The target is an oxidoreductase from a Gammaproteobacteria bacterium.

Target sequence: MLINNSGESLEERWQSIDDEQPTSEGNITISVTRWLREKENLLSHKGKIGLRIQGDTAIEALEDDLNHFELVVPEFPKYTDGRNFSLARILRKRFHFSGELRASGDILADQLFYLKRVGVDSFDLDEERIPFAKQSLNELSVRYQTSSDIDTTIFQRRG

Starting minibinder sequence: SPEEEFLKLFNETMEAYDEFDDKDFDEAEKLEPFAMLANKMLYNFLMNGGKISEEDFEKSKKIMEDFRKLLKEKLNQ

Predicted complex (target, then binder):
Amino acid sequence: MLINNSGESLEERWQSIDDEQPTSEGNITISVTRWLREKENLLSHKGKIGLRIQGDTAIEALEDDLNHFELVVPEFPKYTDGRNFSLARILRKRFHFSGELRASGDILADQLFYLKRVGVDSFDLDEERIPFAKQSLNELSVRYQTSSDIDTTIFQRRG
Amino acid sequence: SPEEEFLKLFNETMEAYDEFDDKDFDEAEKLEPFAMLANKMLYNFLMNGGKISEEDFEKSKKIMEDFRKLLKEKLNQ
Repeated sequence: MLINNSGESLEERWQSIDDEQPTSEGNITISVTRWLREKENLLSHKGKIGLRIQGDTAIEALEDDLNHFELVVPEFPKYTDGRNFSLARILRKRFHFSGELRASGDILADQLFYLKRVGVDSFDLDEERIPFAKQSLNELSVRYQTSSDIDTTIFQRRG
Repeated sequence: SPEEEFLKLFNETMEAYDEFDDKDFDEAEKLEPFAMLANKMLYNFLMNGGKISEEDFEKSKKIMEDFRKLLKEKLNQ
């Protein structure tokens, strides 16, 4: 289920293409392996291209290619795998990637809170995770922002 | 209050990390797990109604102060 970094539901407009699957028309996401193998053919693709990456991706080798992607998707197969957190930060802060950054997979609510801080725009999560994700991305972020000012948090005053 | 002190300490810690990151990106990457730990402590604080026990506050304070000290030491290398 797809949500933005304010916890609002989003319409999925992208199709994930497996490495051996023929590309479809429209907006597609592909792996790093397929991009490196087929980039010259993919540059003539009619539609937007997004890139799926994993924690072992050598992102420095892709720096010059980033302007071809409207979407980059760090995939989280397990919430204990911290490597994609570094890639999200690298994309935003070092390479200044300005497209949509989407975290997908097994991500804990506190990790969503961190990913929002480092510049992730959207999250693709299991439906059972959505209530806690919305709390983390909306309610807690608002409480943190208001508690950081001179004025105290509304939540803290109620308690 | 301990709650106000916790939030101030967290904000100062993350500002210190952000300033370090601007100066030495590669070392900041190695230290990111500590920034994520601080973020988890904030998340838990907010989930606990913006309250923190004296024991948890002192533990969090030591962790964040040690992290800020490490950041300063790394900048002097």

All structures and outcomes described here are predictions, with no experimental measurement behind them.

## Round 1: Y43L

Tyr43, on the binder's second helix, lay against target Ala109, Asp110 and Leu140. Replacing it with leucine was predicted to destabilize the complex severely, so the starting sequence remained the working design.

Leucine still reached Ala109 and Asp110 and exchanged Leu140 for target Phe113 and Ser136. However, binder Asn11 and Asn39 lost their hydrogen bonds to the target, and Leu46 lost its contact with Leu140. The large ring may have helped seat the rest of the interface.

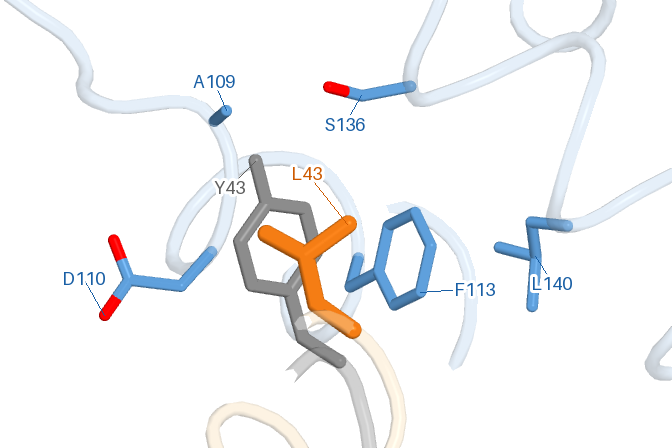
Y43L, with the old side chain in gray, the new one in orange, and target Ala109, Asp110, Phe113, Ser136 and Leu140 in blue. Only one of the repeated predictions is pictured each time, with dashes for its possible hydrogen bonds; the text follows the consensus of the predictions, so the two can differ.

## Round 2: M47W

One turn along, binder Met47 touched target Gln135 and Leu140. Tryptophan here was predicted to destabilize the complex and was not kept.

The indole retained both partners and added target Phe132, while binder Lys40 lost touch with target Asp110. A rigid ring was perhaps harder to accommodate than flexible methionine.

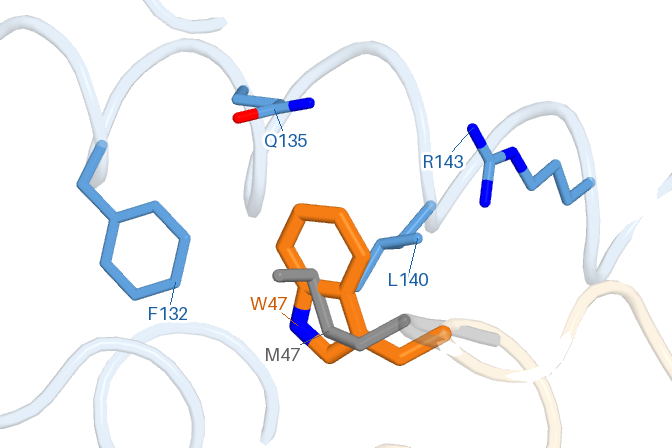
M47W beside target Phe132, Gln135, Leu140 and Arg143.

## Round 3: N39E

Asn39, in the binder's second helix, hydrogen-bonded to the backbone of target Asp110 and rested on Tyr114. Glutamate was predicted to stabilize the complex, and N39E entered the working design.

Glu39 gave up the hydrogen bond but formed a salt bridge with target Arg117, lying along that residue, Phe113 and Tyr114. Nearby, binder Tyr43 gained target Phe113 and Met47 gained Phe132, both leaving Leu140. Glutamate probably suited the site because its methylenes could cover the aromatic rings while its carboxylate reached the arginine.

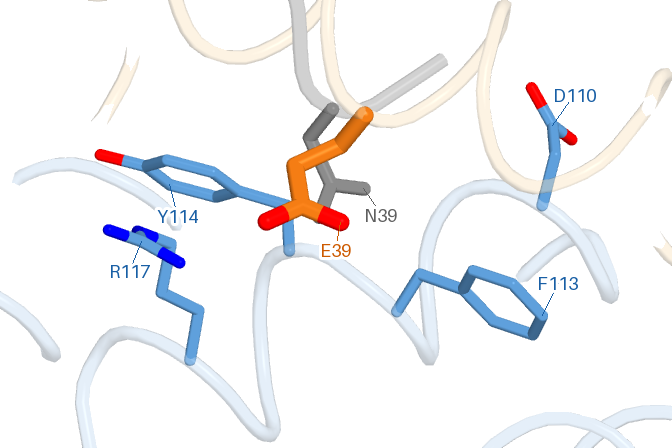
N39E among target Asp110, Phe113, Tyr114 and Arg117.

## Round 4: E29D

Earlier in that helix, Glu29 only grazed target Ser86, Arg89 and Ile90. Shortening it to aspartate left predicted stability essentially unchanged, and glutamate stayed.

Asp29 made a hydrogen bond to Ser86 and a salt bridge with Arg89. Such polar pairs may do little more than repay the cost of displacing water.

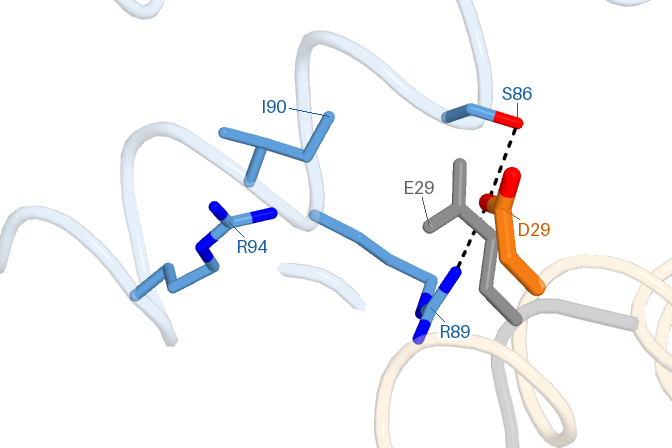
E29D near target Ser86, Arg89, Ile90 and Arg94.

## Round 5: L42V

Leu42, on the binder's second helix, contacted the rings of target Phe113 and Tyr144. With valine, the prediction was a strongly destabilized complex, so leucine was retained.

Val42 reached only Phe113. Binder Asn11 also lost its hydrogen bond to Tyr144, and Glu39 no longer lay closely against target Arg117. Leucine's length and shape apparently fitted the space between the two rings.

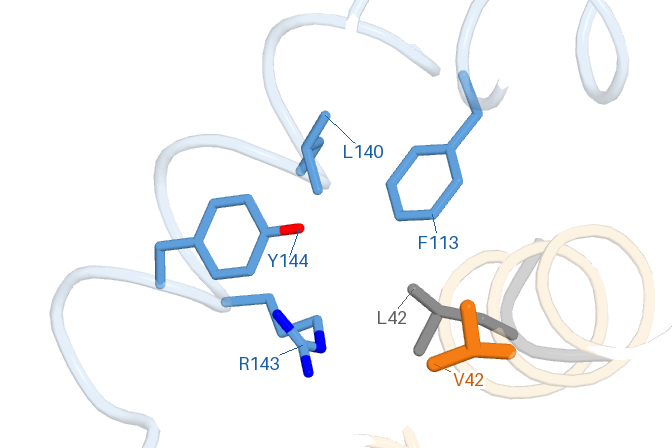
L42V with target Phe113, Leu140, Arg143 and Tyr144.

## Round 6: L7Y, D18E and D21G

On the binder's first helix, Leu7 brushed target Asp151, Asp18 formed a salt bridge with Arg117, and Asp21 paired with Arg89 and Lys93. Together, the three replacements were predicted to destabilize the complex greatly, and none was kept.

The variant could not be placed reliably on the target. Glycine removes a carboxylate and tends to weaken helices, which makes D21G a suspect, but its effect was not isolated.

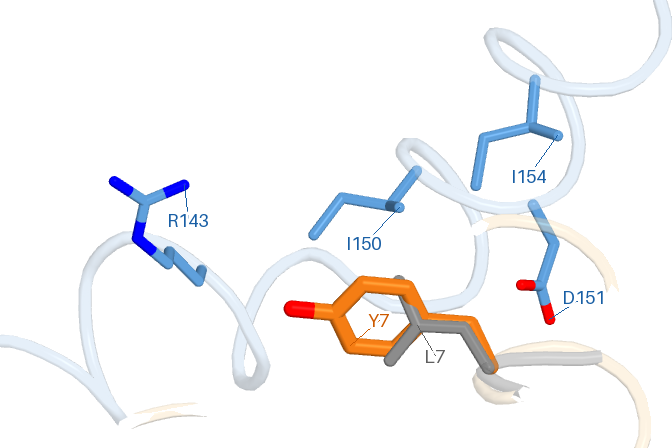
L7Y, with the variant laid onto the earlier design's pose, near target Arg143, Ile150, Asp151 and Ile154.

## Round 7: F10D, M36A and E39V

Binder Phe10, on the first helix, touched target Tyr144. On the second, Met36 covered target Phe85 and Tyr114, while Glu39 lay on Phe113 and Tyr114 and paired with Arg117. A large predicted destabilization ruled this combination out.

Asp10 found no lasting partner, Ala36 scarcely reached Tyr114, and Val39 kept the aromatic contacts without the salt bridge. Binder Phe25 also lost its backbone hydrogen bond to target Arg89. Reduced hydrophobic burial and lost charge pairing could both have contributed.

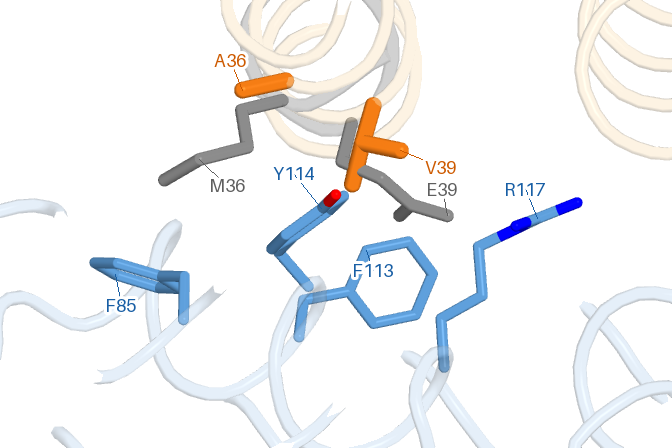
E39V and M36A against target Phe85, Phe113, Tyr114 and Arg117.

## Round 8: E4Q

Glu4, near the binder's amino terminus, had no persistent contact with the target. Glutamine was predicted neither to stabilize nor to destabilize the complex appreciably, and was not adopted.

Gln4 merely skimmed target Asp149, suggesting a position too peripheral for its charge to matter much.

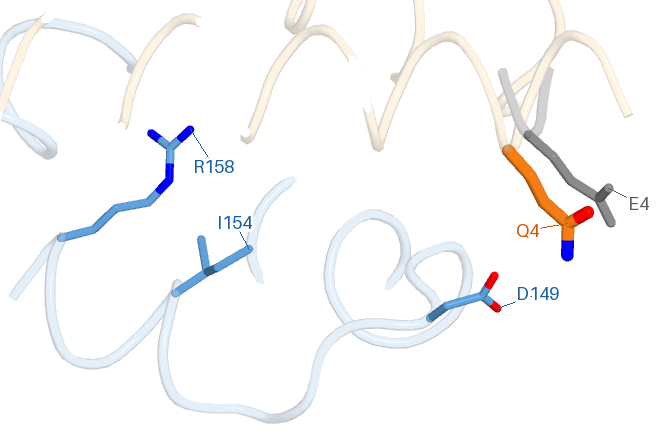
E4Q near target Asp149, Ile154 and Arg158.

## Round 9: Y43K

In the working design, Tyr43 rested on target Ala109, Asp110 and Phe113. Lysine was predicted to destabilize the complex sharply, and tyrosine stayed.

No dependable binding geometry emerged. Although lysine might in principle have paired with Asp110, this result and that of Y43L suggested that the site needed tyrosine's broad, flat surface.

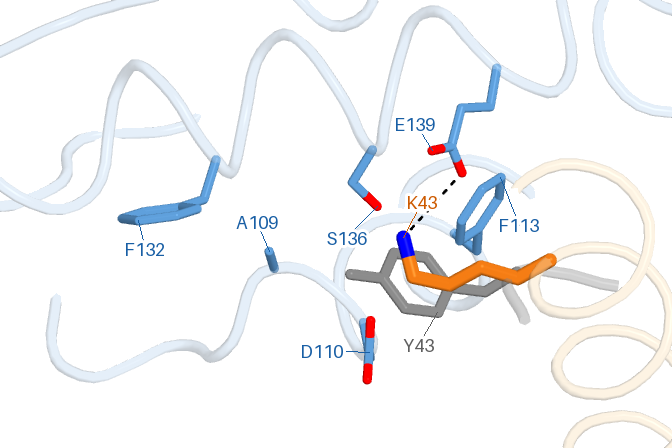
Y43K amid target Ala109, Asp110, Phe113, Phe132, Ser136 and Glu139.

## Round 10: E39R

This replacement reversed the charge of binder Glu39, which lay over target Phe113 and Tyr114 and bridged to Arg117. The complex was predicted to be greatly destabilized, so glutamate was kept.

The variant's placement was too uncertain to assign contacts. A bulky cation facing Arg117 would probably turn attraction into repulsion, consistent with the gain from N39E.

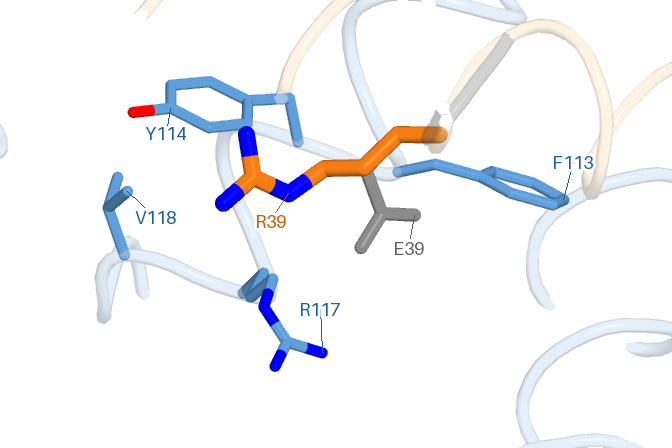
E39R, superimposed on the earlier design's pose, with target Phe113, Tyr114, Arg117 and Val118.

## Round 11: L42W

Binder Leu42, in contact with target Phe113 and Tyr144, was next changed to tryptophan. This was predicted to destabilize the complex heavily and was discarded.

Modelling gave no trustworthy arrangement of the two proteins. With valine seemingly too short and tryptophan presumably too bulky, the site appeared to select for size and shape as well as hydrophobicity.

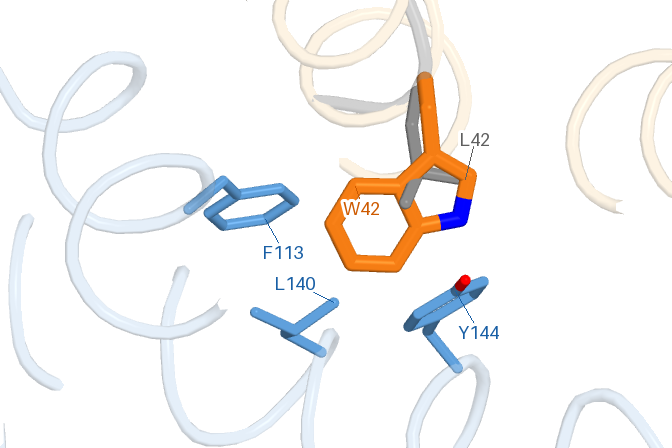
L42W, overlaid on the earlier design's pose, beside target Phe113, Leu140 and Tyr144.

## Round 12: D21N, F25A and E29D

Binder Asp21 formed salt bridges with target Arg89 and Lys93. Phe25, early in the second helix, nestled among target Arg89, Ile90, Lys93 and Arg94, its backbone hydrogen-bonded to Arg89, while Glu29 lightly touched Ser86, Arg89 and Ile90. The set was predicted to be strongly destabilizing and was dropped.

The new contacts could not be established. Because E29D alone had been neutral, the likelier causes were the loss of Asp21's charge, Phe25's ring, or both.

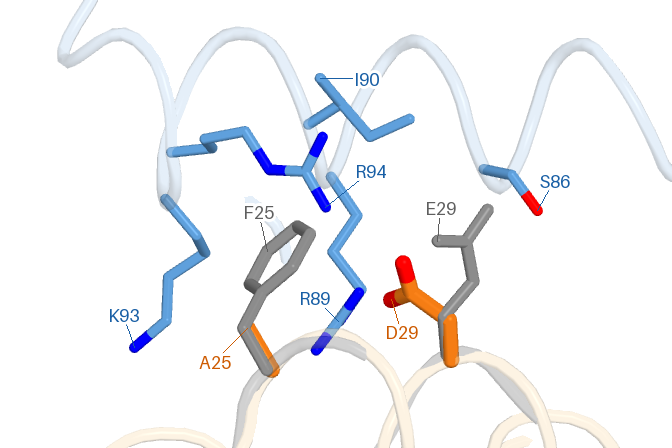
F25A and E29D, laid onto the earlier design's pose, with target Ser86, Arg89, Ile90, Lys93 and Arg94.

## Round 13: N11W

Asn11, on the binder's first helix, hydrogen-bonded to target Tyr144 and Asp151. Tryptophan was predicted to destabilize the complex, leaving the working design as it was.

Trp11 made only glancing contact with target Arg117 and Tyr144, and the binder shifted position. The ring probably disturbed the fit without burying enough surface to make up for the hydrogen bonds.

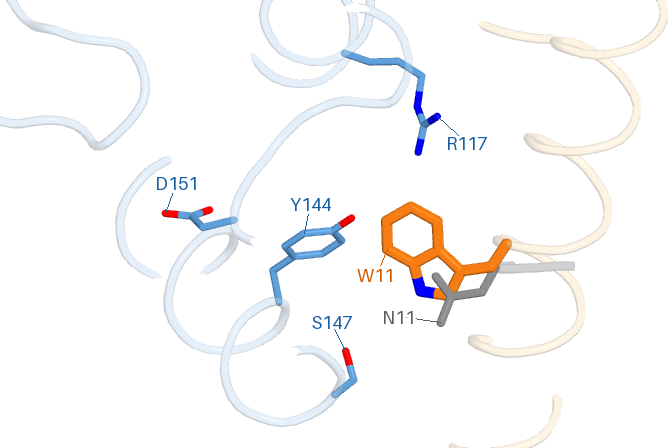
N11W near target Arg117, Tyr144, Ser147 and Asp151.

## Round 14: D22E

Asp22, late in the binder's first helix, had no regular partner on the target. Predicted stability was about the same with glutamate, which was not carried forward.

The longer side chain did not engage the target either, which likely explains the lack of effect.

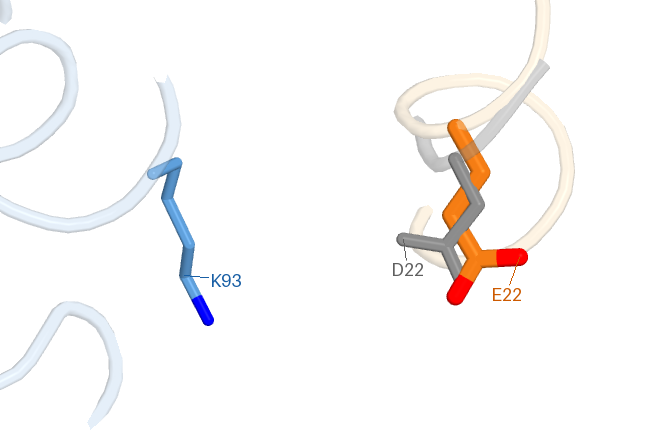
D22E and target Lys93.

## Round 15: L46V

On the binder's second helix, Leu46 touched target Phe113, Leu140 and Arg143. Valine was predicted to stabilize the complex and joined N39E in the working design.

Val46 kept Phe113 and Leu140 and traded Arg143 for target Glu139. Farther away, binder Glu32 gained a hydrogen bond to the backbone of target Ser86, and Phe25 lost its own to Arg89. The smaller residue may have let the helix settle differently, though the contacts did not clearly explain the gain.

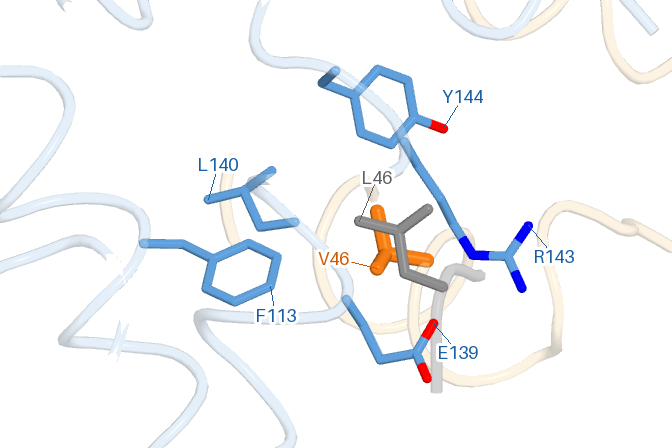
L46V among target Phe113, Glu139, Leu140, Arg143 and Tyr144.

## Round 16: E3D, F10Y and E32I

In the binder's first helix, Glu3 made no sustained target contact, and Phe10 now leaned on target Arg117. In the second, Glu32 lay against target Ser86 and Tyr114 and hydrogen-bonded to both. The combination was predicted to stabilize the complex, and all three replacements were kept.

Asp3 remained unengaged, Tyr10 hydrogen-bonded to Arg117, and Ile32 fitted against Ser86, Arg89 and Tyr114. Binder Asp21 and Asp22 gained salt bridges with target Lys93, and Phe25 recovered its backbone bond to Arg89, although Glu39, Leu42 and Val46 each lost some packing. The added hydroxyl and the nonpolar surface at position 32 were both plausible contributors, but neither was tested alone.

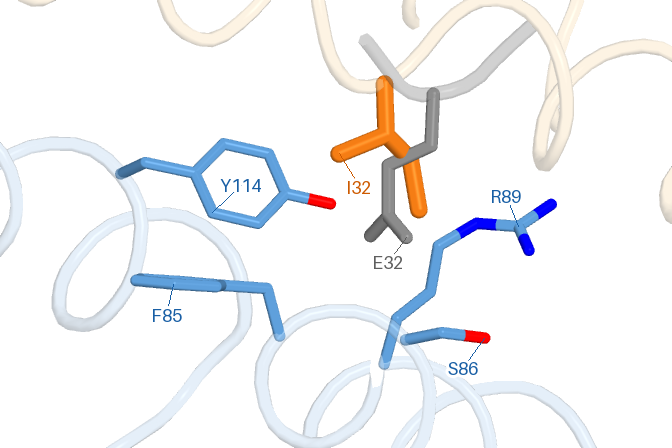
E32I beside target Phe85, Ser86, Arg89 and Tyr114.

## The resulting design

The best design carried E3D, F10Y, E32I, N39E and L46V, and was predicted to form a far more stable complex than the starting binder, with a confidently modelled interface.

Final sequence: SPDEEFLKLYNETMEAYDEFDDKDFDEAEKLIPFAMLAEKMLYNFVMNGGKISEEDFEKSKKIMEDFRKLLKEKLNQ

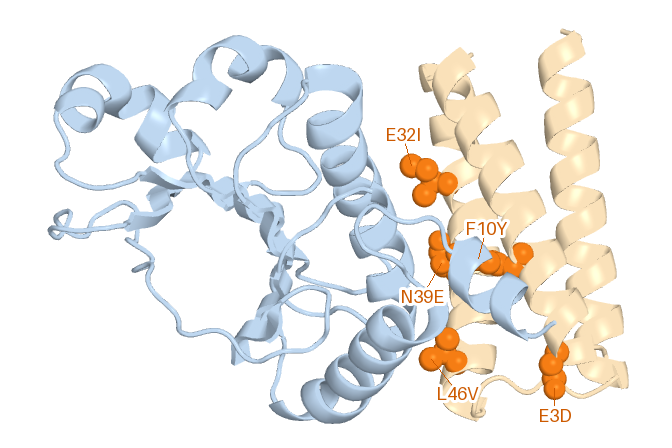
The whole final complex, with the target in pale blue, the binder in pale orange, and side chains that differ from the start as orange spheres.

## What this target wants

The predictions favored a second helix that covers target Phe85, Phe113 and Tyr114 with well-fitted side chains. Single replacements gave the clearest evidence, supporting glutamate at binder position 39 to pair with target Arg117, leucine at 42, tyrosine at 43, compact valine at 46 and flexible methionine at 47. On the first helix, small, polar Asn11 was preferred to tryptophan.

Combined replacements gave more tentative support to binder Tyr10, Ile32 and Met36, and to Asp21 and Phe25 against the target's basic patch of Arg89, Lys93 and Arg94. Binder Asp18, Asp22 and Asp26 supplied further modelled salt bridges.

The predictions argued against a positive charge at 39, losing the ring at 43, shrinking or enlarging 42, and placing tryptophan at 11 or 47. Conservative changes at 4, 22 and 29 made little predicted difference, even when they added polar contacts.